# Fitting an antibody to a Rieske domain-containing protein

The binder covers a surface built mostly from loops of a Rieske domain-containing protein. Two histidines and an asparagine lie beside an exposed tryptophan and leucines, with glutamates along one edge. The binder is an antibody Fv, numbered sequentially along each chain. All structures and binding effects here come from computation, not experiment.

Target sequence: MAFVRACGLSELEEDTPKRVELDGTPVSVVQTEGEVFAIHDICSHANVSLSEGEVEDCQIECWLHGSSFDLRTGKPSGLPATRPVPVYPVKIEGDDVLVSLNQES

Starting binder: VH: QVQLLESGGGLVQPGRSLRLSCAASGFTLSKYVMHWVRQPPGKGLEWVSGSSKDGDVTVYADSVKGRFTISRDSAKNSLHLQMNSLRVEDTALYYCAKLNQYEDDDSGYETTPSIWGQGTMVTVSS VL: AIRMTQSPSSLSASVGDRVTITCRASQSVGDELNWYQQKPGKAPNLLIYAASSLASGVPSRFSGSGSGTDFTLTISSLQPEDFATYYCQQDYDAPLTFGGGTKVEIK

Modelled complex:
């Protein structure tokens, strides 16, 4: 599986999503409670960036309608969304946050 | 008992600025996405701007982008619209609104009632 | 921005008539289509959300249908208090957009 550098770990703030583009795929990188997650950046319910949303209890919430997703699994945790959003493997090497787009599904 | 009250409208010349305010009572604005919607006299509704709950995301209609700025004052439980470089086509009744939003509860599929103010009139005329 | 085209722009009908108003989006909005009612001199009120869900307190004579790009608001038996202008509005993508409105007049 090919891991690519998404951003620097030092660029992340707790509970503040960072949007990156990896090979044309928008990805939201989230640091919360000592862990780093990578989730597809577009809400499954509306054309809205999840990086513009809020993070709480290891979930990310779409700002427009309040759909939420579990950052570990991508499964919806709050309506109106009913379909999951892809989650990508992450590893940390020094200050590098690495993400693999080909691990899910 | 929930209410939104807009203020700050008036008659101004093109190129001037106005600042609209929207005071909420009976509910906390920071729990909701908030919007400005305008209606020119005798015309339809036009969405102007929206703000996320915390104010970190702001979005605008193309016709006002770069000229208008939406903001919040959490201490005053208020929403604001700074309108710069006003044009005749900005003439409208400006509503502050909580539009369709889902309840933050276990079900998540019920909506809260929409809440609109009565509007504040902005007239841009030479 | 997603354009919302509403038809007709106005209509006249008698009490008891079935009224149908259509709304077409320039691209798919899924089910993210709302209907608002605005009476003269008043702010709009939400009638229908998510294309077909009735807002709280709204009479059952109102119904919505459609998905994607083509949507319909139906009033099954028009009442005198339904004299108003009706707007569709998408909230799938920002900027949010309204249809041009349909004025319903009672004969």
């Amino acid at each position: 599986m090919a891991f690519v550098r998404a951003c620097g770990l030092s660029e992340l703030e707790e509970d503040t999503p960072k949007r990156v583009e990896l090979d044309g795929t928008p990805v939201s990188v989230v640091q919360t409670e000592g862990e780093v997650f990578a989730i597809h950046d577009i809400c499954s319910h509306a054309n809205v960036s999840l990086s513009e949303g809020e993070v709480e209890d290891c979930q990310i919430e779409c700002w427009l309608h309040g759909s939420s997703f579990d950052l570990r699994t991508g499964k919806p945790s709050g309506l109106p969304a009913t379909r999951p959003v892809p989650v990508y493997p992450v590893k940390i090497e020094g200050d590098d946050v690495l993400v693999s787009l080909n691990q899910e599904s | 008992q929930v209410q939104l009250l807009e203020s700050g409208g008036g008659l101004v010349q093109p190129g001037r600025s106005l600042r609209l305010s929207c005071a909420a009572s009976g509910f906390t604005l920071s729990k909701y996405v908030m919007h400005w919607v305008r209606q020119p006299p005798g015309k339809g509704l036009e969405w102007v701007s929206g703000s996320s709950k915390d104010g970190d995301v702001t979005v605008y209609a193309d016709s006002v982008k770069g000229r208008f700025t939406i903001s919040r004052d959490s201490a005053k439980n208020s929403l604001h619209l700074q309108m710069n470089s006003l044009r005749v086509e900005d003439t409208a009744l400006y509503y502050c609104a909580k539009l369709n939003q889902y309840e933050d509860d276990d079900s998540g599929y019920e909506t809260t009632p929409s809440i609109w103010g009565q509007g504040t009139m902005v007239t841009v005329s030479s | 921005a997603i354009r919302m085209t509403q038809s007709p722009s106005s209509l006249s009908a008698s009490v008891g008539d079935r009224v149908t108003i259509t709304c077409r989006a320039s691209q798919s909005v899924g089910d993210e289509l709302n209907w608002y009612q605005q009476k003269p001199g008043k702010a709009p009120n939400l009638l229908i959300y998510a294309a077909s869900s009735l807002a709280s307190g709204v009479p059952s004579r109102f119904s919505g249908s459609g998905s994607g790009t083509d949507f319909t608001l139906t009033i099954s038996s028009l009442q005198p208090e339904d004299f108003a202008t009706y707007y569709c509005q998408q909230d799938y993508d920002a900027p949010l957009t309204f249809g041009g409105g349909t004025k319903v007049e009672i004969k």

Each variant is compared with the parent sequence, meaning the best design so far.

## Around target N47 and W63

What happens with heavy-chain D54G (CDR-H2) and Q101S (CDR-H3), plus light-chain Y92R (CDR-L3)? Predicted binding is about unchanged. G54 removes a negative charge near target E54, and S101 gives up a faint contact with target L64. R92 keeps the tyrosine's backbone hydrogen bond to target N47 and adds a bond to the H45 backbone, but stops packing on N47 and approaches the like-charged target R83. Gains and losses may cancel.

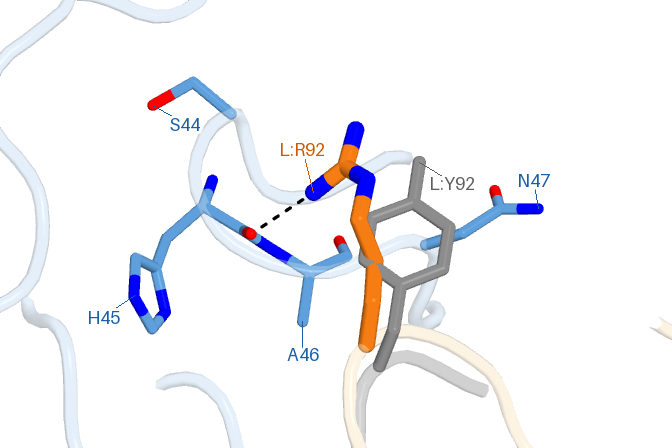
Light-chain Y92R beside target S44, H45, A46 and N47, with the old side chain gray, the new one orange and target residues blue. In every panel, a dashed line is a polar contact in that particular model; the description keeps to bonds found in a majority of the models.

How do heavy-chain V33L (CDR-H1) and light-chain E32M (CDR-L1) fare? The variant is predicted to bind more weakly. In the parent, V33 rests against target W63, and E32 hydrogen-bonds to target H45 and H65. Leucine is bulkier and methionine is poorly suited to such bonds, but the modelled complex is too uncertain to confirm either explanation.

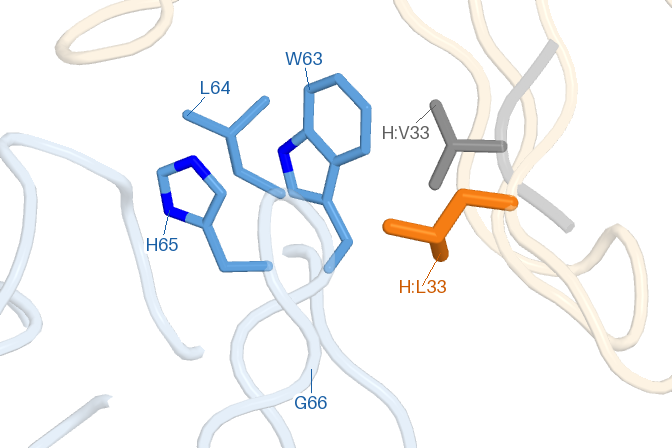
Heavy-chain V33L near target W63, L64, H65 and G66.

What about heavy-chain V33P and Y109R (CDR-H3) with light-chain Y92F? This is a poorer predicted binder. The replaced residues pack against target W63, L79 and the A46–N47 pair, respectively. No reliable placement emerges for the variant, so the loss cannot be traced to one site.

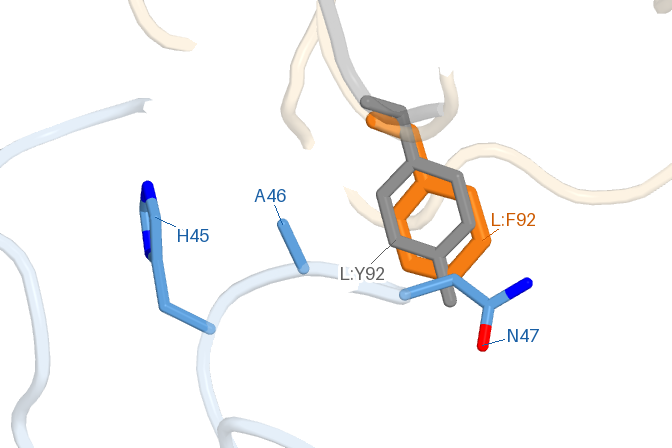
Light-chain Y92F near target H45, A46 and N47.

## The light chain at target H45 to N47

What follows from heavy-chain S107D (CDR-H3) and light-chain E32N? The variant is predicted to bind far more tightly and becomes the parent sequence. N32 gives up glutamate's contacts with target H65 and hydrogen-bonds to both the side chain and backbone of H45. Unlike a carboxylate, its amide can donate as well as accept, which may suit this spot. Heavy-chain 107 has no stable contact before or after, though an indirect contribution remains possible.

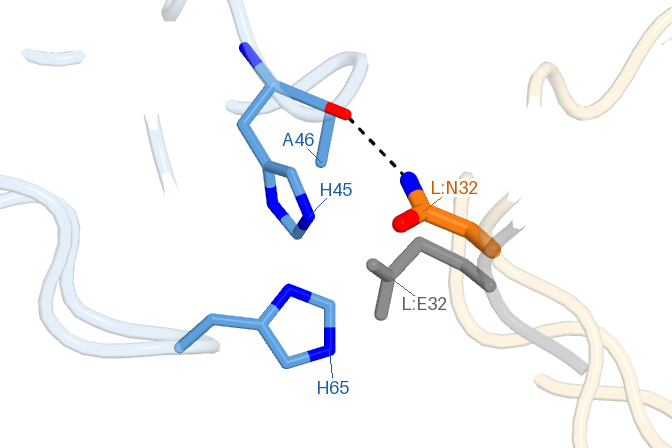
Light-chain E32N beside target H45, A46 and H65.

What does light-chain Y92P do alone? It makes a much poorer predicted binder, with no dependable model of the complex. Y92 pairs backbone to backbone with target N47. Proline lacks an amide hydrogen and restricts the loop's shape, so it probably disrupts that pairing.

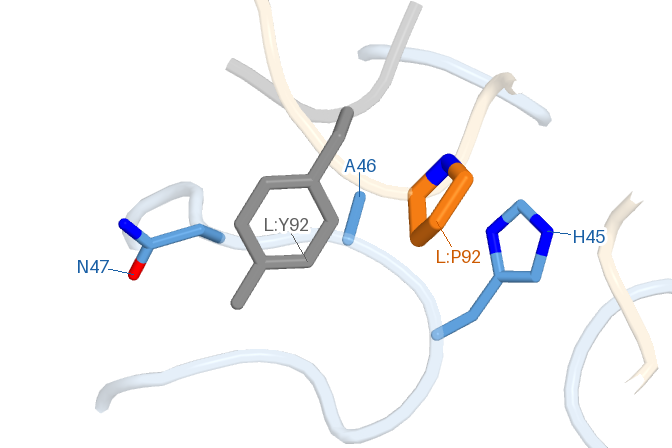
Light-chain Y92P near target H45, A46 and N47.

How does the light chain respond to N32H, Y92T and D93G (CDR-L3)? The variant is predicted to bind more weakly. H32 retains the bond to the target H45 backbone but only packs against its side chain. T92 keeps the backbone pairing while losing the packing on target A46 and N47. G93 loses aspartate's hydrogen bond to N47 and merely grazes the target. Any of these losses could matter.

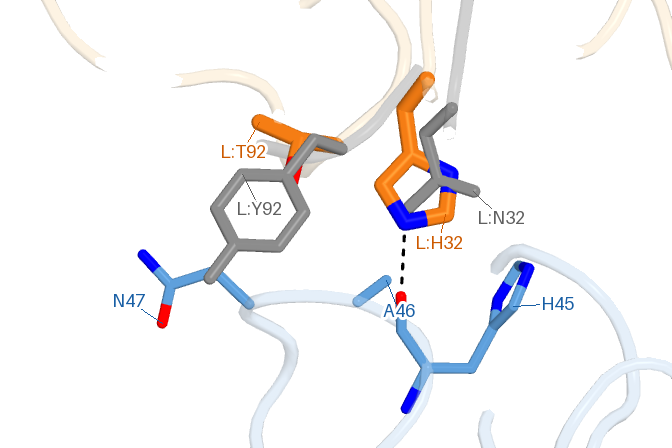
Light-chain Y92T and N32H beside target H45, A46 and N47.

And heavy-chain D54E with light-chain N32Q and Y92F? The result is a poorer predicted binder. Heavy-chain E54 still faces the like charge of target E54, and F92 preserves the tyrosine's contacts. The longer Q32 bonds to the target H45 side chain but misses its backbone, making it a plausible, though unproven, cause.

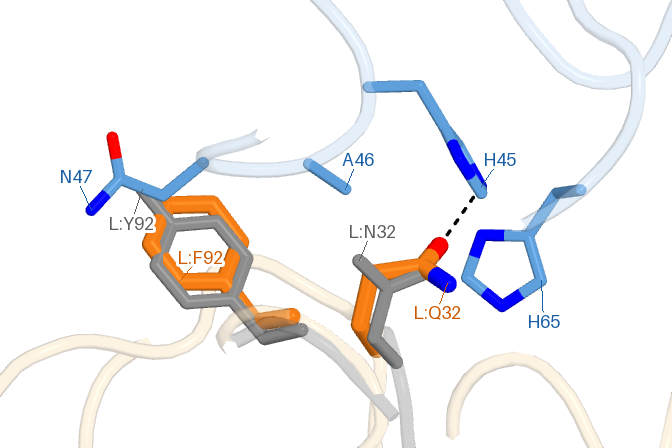
Light-chain Y92F and N32Q beside target H45, A46, N47 and H65.

## The heavy-chain loops and light-chain position 93

What comes of heavy-chain V57K (CDR-H2), N100A and Y102R (both CDR-H3)? The variant is predicted to bind more weakly. K57 keeps valine's packing on target E52 and W63 and adds a salt bridge to E52, while A100 loses a slight touch on target H65. R102 still lies against target P80, but trades the aromatic packing on H65 for hydrogen bonds to the H65 and G66 backbone. The new polar contacts may not repay the cost of shedding water and losing the ring.

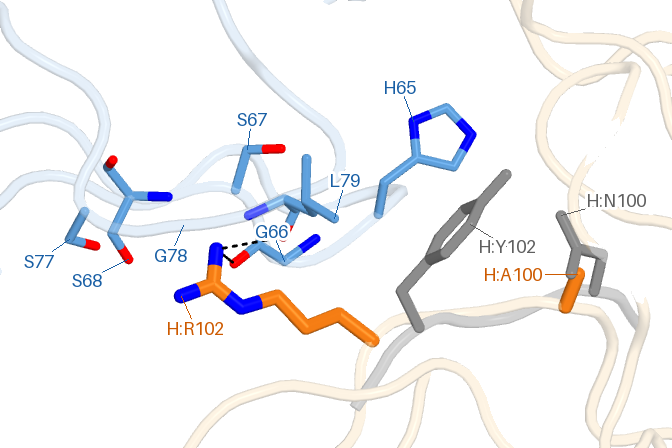
Heavy-chain Y102R and N100A near target H65, G66, S67, S68, S77, G78 and L79.

How do heavy-chain S52T (CDR-H2) and light-chain D93E perform together? They yield a poorer predicted binder. T52 packs on target W63 as serine does, but heavy-chain V57 loses its contact with that ring, perhaps displaced by the added methyl group. E93 keeps the hydrogen bond to target N47 without aspartate's packing.

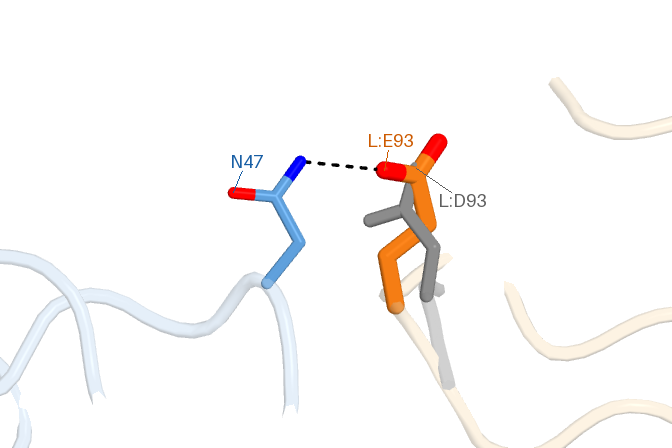
Light-chain D93E beside target N47.

What is the effect of heavy-chain S52A, V57P and Y109E? Predicted binding stays about level, so the parent is kept. A52 and P57 maintain the packing on target W63, and P57 also that on E52. E109 abandons the tyrosine's contact with target L79, suggesting that this contact is dispensable or offset by the other substitutions.

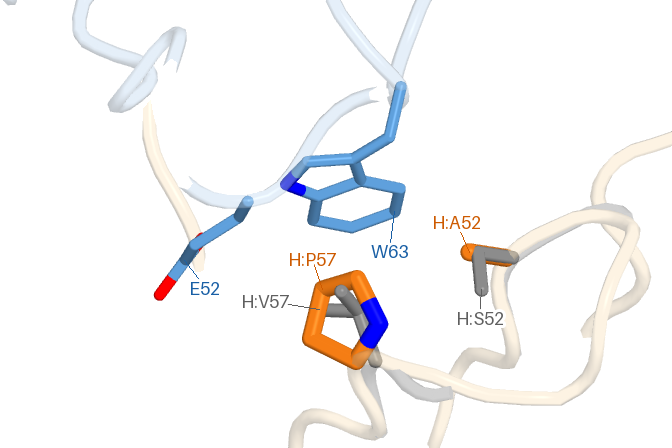
Heavy-chain V57P and S52A beside target E52 and W63.

What does light-chain D93E do by itself? The variant is predicted to bind much more tightly and becomes the parent sequence. Again, glutamate hydrogen-bonds to target N47 without packing on it. Its longer reach may give better geometry, but the contacts alone do not explain so large a gain. The result also implicates heavy-chain S52T in the earlier pair's decline.

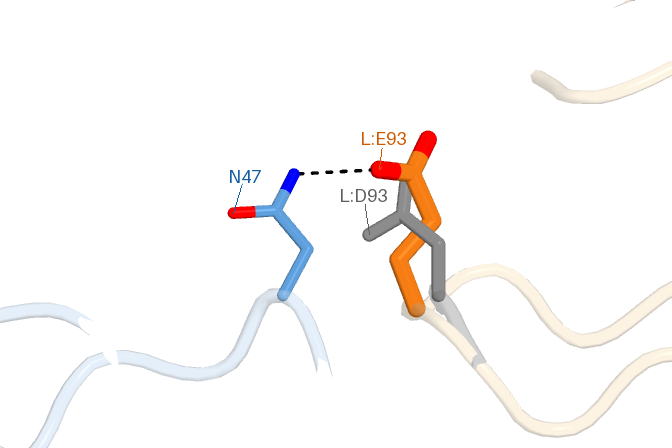
Light-chain D93E with target N47.

## From target E54 to L64

What happens with heavy-chain D54N and E110Y (CDR-H3), plus light-chain A94V (CDR-L3)? This is a better predicted binder, and all three substitutions carry forward. N54 replaces a like-charge encounter with a hydrogen bond to target E54. V94 reaches target W63, where alanine makes no steady contact, while heavy-chain 110 has no lasting contact in either form. Both new interactions plausibly help, but neither is tested alone.

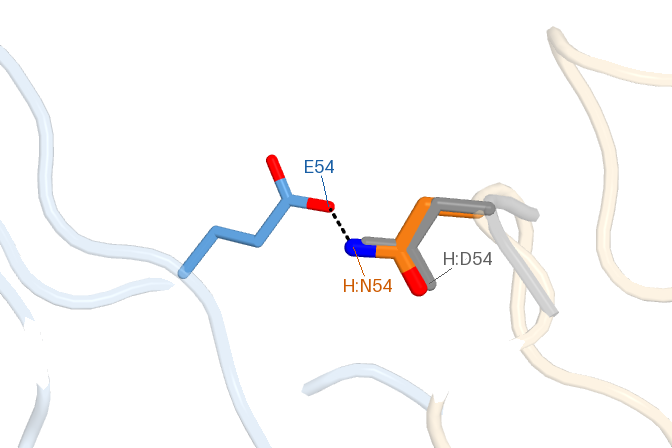
Heavy-chain D54N beside target E54.

How do heavy-chain K31R (CDR-H1), N100L and D104K (both CDR-H3) compare? The variant is predicted to bind about as tightly as the parent, which stays. Positions 31 and 104 remain without stable contacts, and L100 only brushes target L64 and H65. Heavy-chain Y110 takes over from Y109 in packing on target L79 and bonds to its backbone, possibly an even exchange.

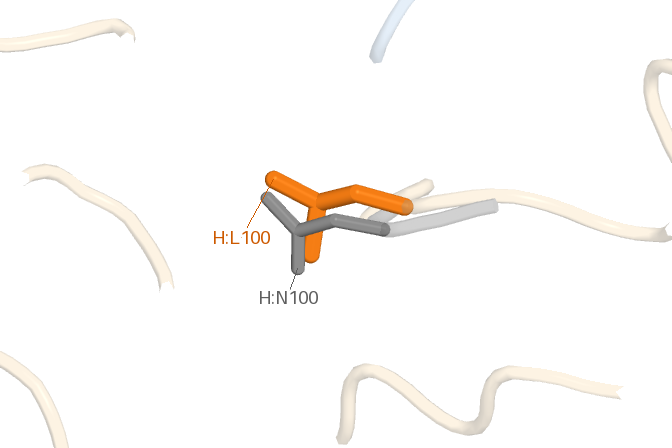
Heavy-chain N100L, with no target residue near enough to draw.

What about light-chain Y92P with V94T? The variant is predicted to bind far more weakly, and its position on the target is uncertain. Threonine puts a hydroxyl where valine meets target W63. Proline, already damaging alone, probably disturbs the backbone pairing with target N47 and could account for the decline.

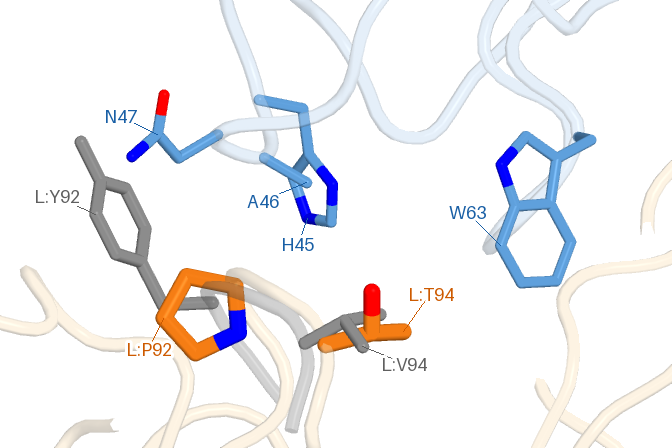
Light-chain Y92P and V94T near target H45, A46, N47 and W63.

What results from light-chain Y92L and L96F (CDR-L3)? This is a much poorer predicted binder. L92 keeps the tyrosine's contacts, and F96 packs on target L64, which leucine only skims. However, light-chain N32 loses its bond to the target H45 side chain, and V94 leaves target W63. Either substitution may shift the light-chain loops, gaining one contact at its neighbors' expense.

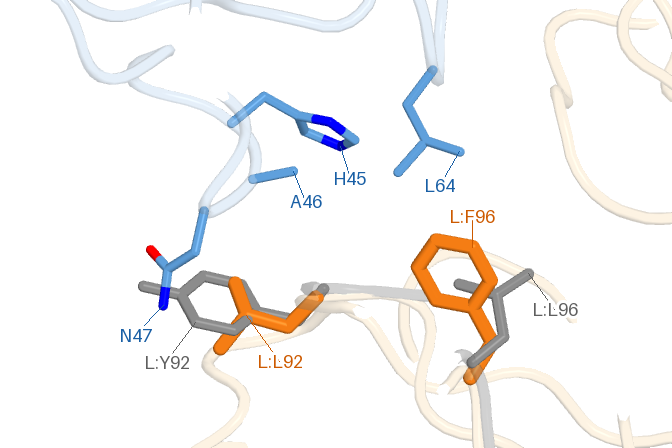
Light-chain Y92L and L96F beside target H45, A46, N47 and L64.

## What this surface asks of a binder

The best design carries heavy-chain D54N, S107D and E110Y with light-chain E32N, D93E and A94V. It is predicted to bind far more tightly than the starting antibody, with a confidently modelled interface.

Final binder: VH: QVQLLESGGGLVQPGRSLRLSCAASGFTLSKYVMHWVRQPPGKGLEWVSGSSKNGDVTVYADSVKGRFTISRDSAKNSLHLQMNSLRVEDTALYYCAKLNQYEDDDDGYYTTPSIWGQGTMVTVSS VL: AIRMTQSPSSLSASVGDRVTITCRASQSVGDNLNWYQQKPGKAPNLLIYAASSLASGVPSRFSGSGSGTDFTLTISSLQPEDFATYYCQQDYEVPLTFGGGTKVEIK

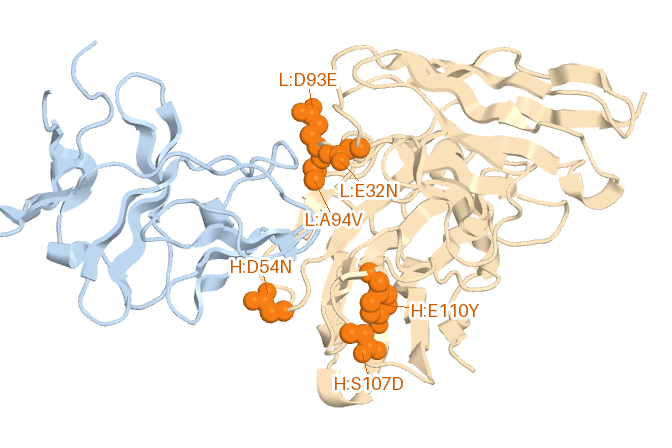
The final complex, with the target pale blue, the binder pale orange and side chains that differ from the start as orange spheres.

On the light chain, the predictions favor a short amide at 32 for target H45, and both glutamate at 93 and a backbone free to pair at 92 for target N47. Glutamate at 93 is the only gain demonstrated singly. Target H65 sits against light-chain D91, which hydrogen-bonds to it, and heavy-chain Y102.

Around target W63, the favored design uses compact side chains: heavy-chain V33, S52, V57 and V59, and light-chain V94. At the acidic edge, heavy-chain K53 pairs with target E61, and neutral N54 bonds to target E54.

The predictions argue against proline at light-chain 92 and threonine at heavy-chain 52. Less certainly, they discourage larger residues at light-chain 32 and 96, and new contacts that displace existing ones.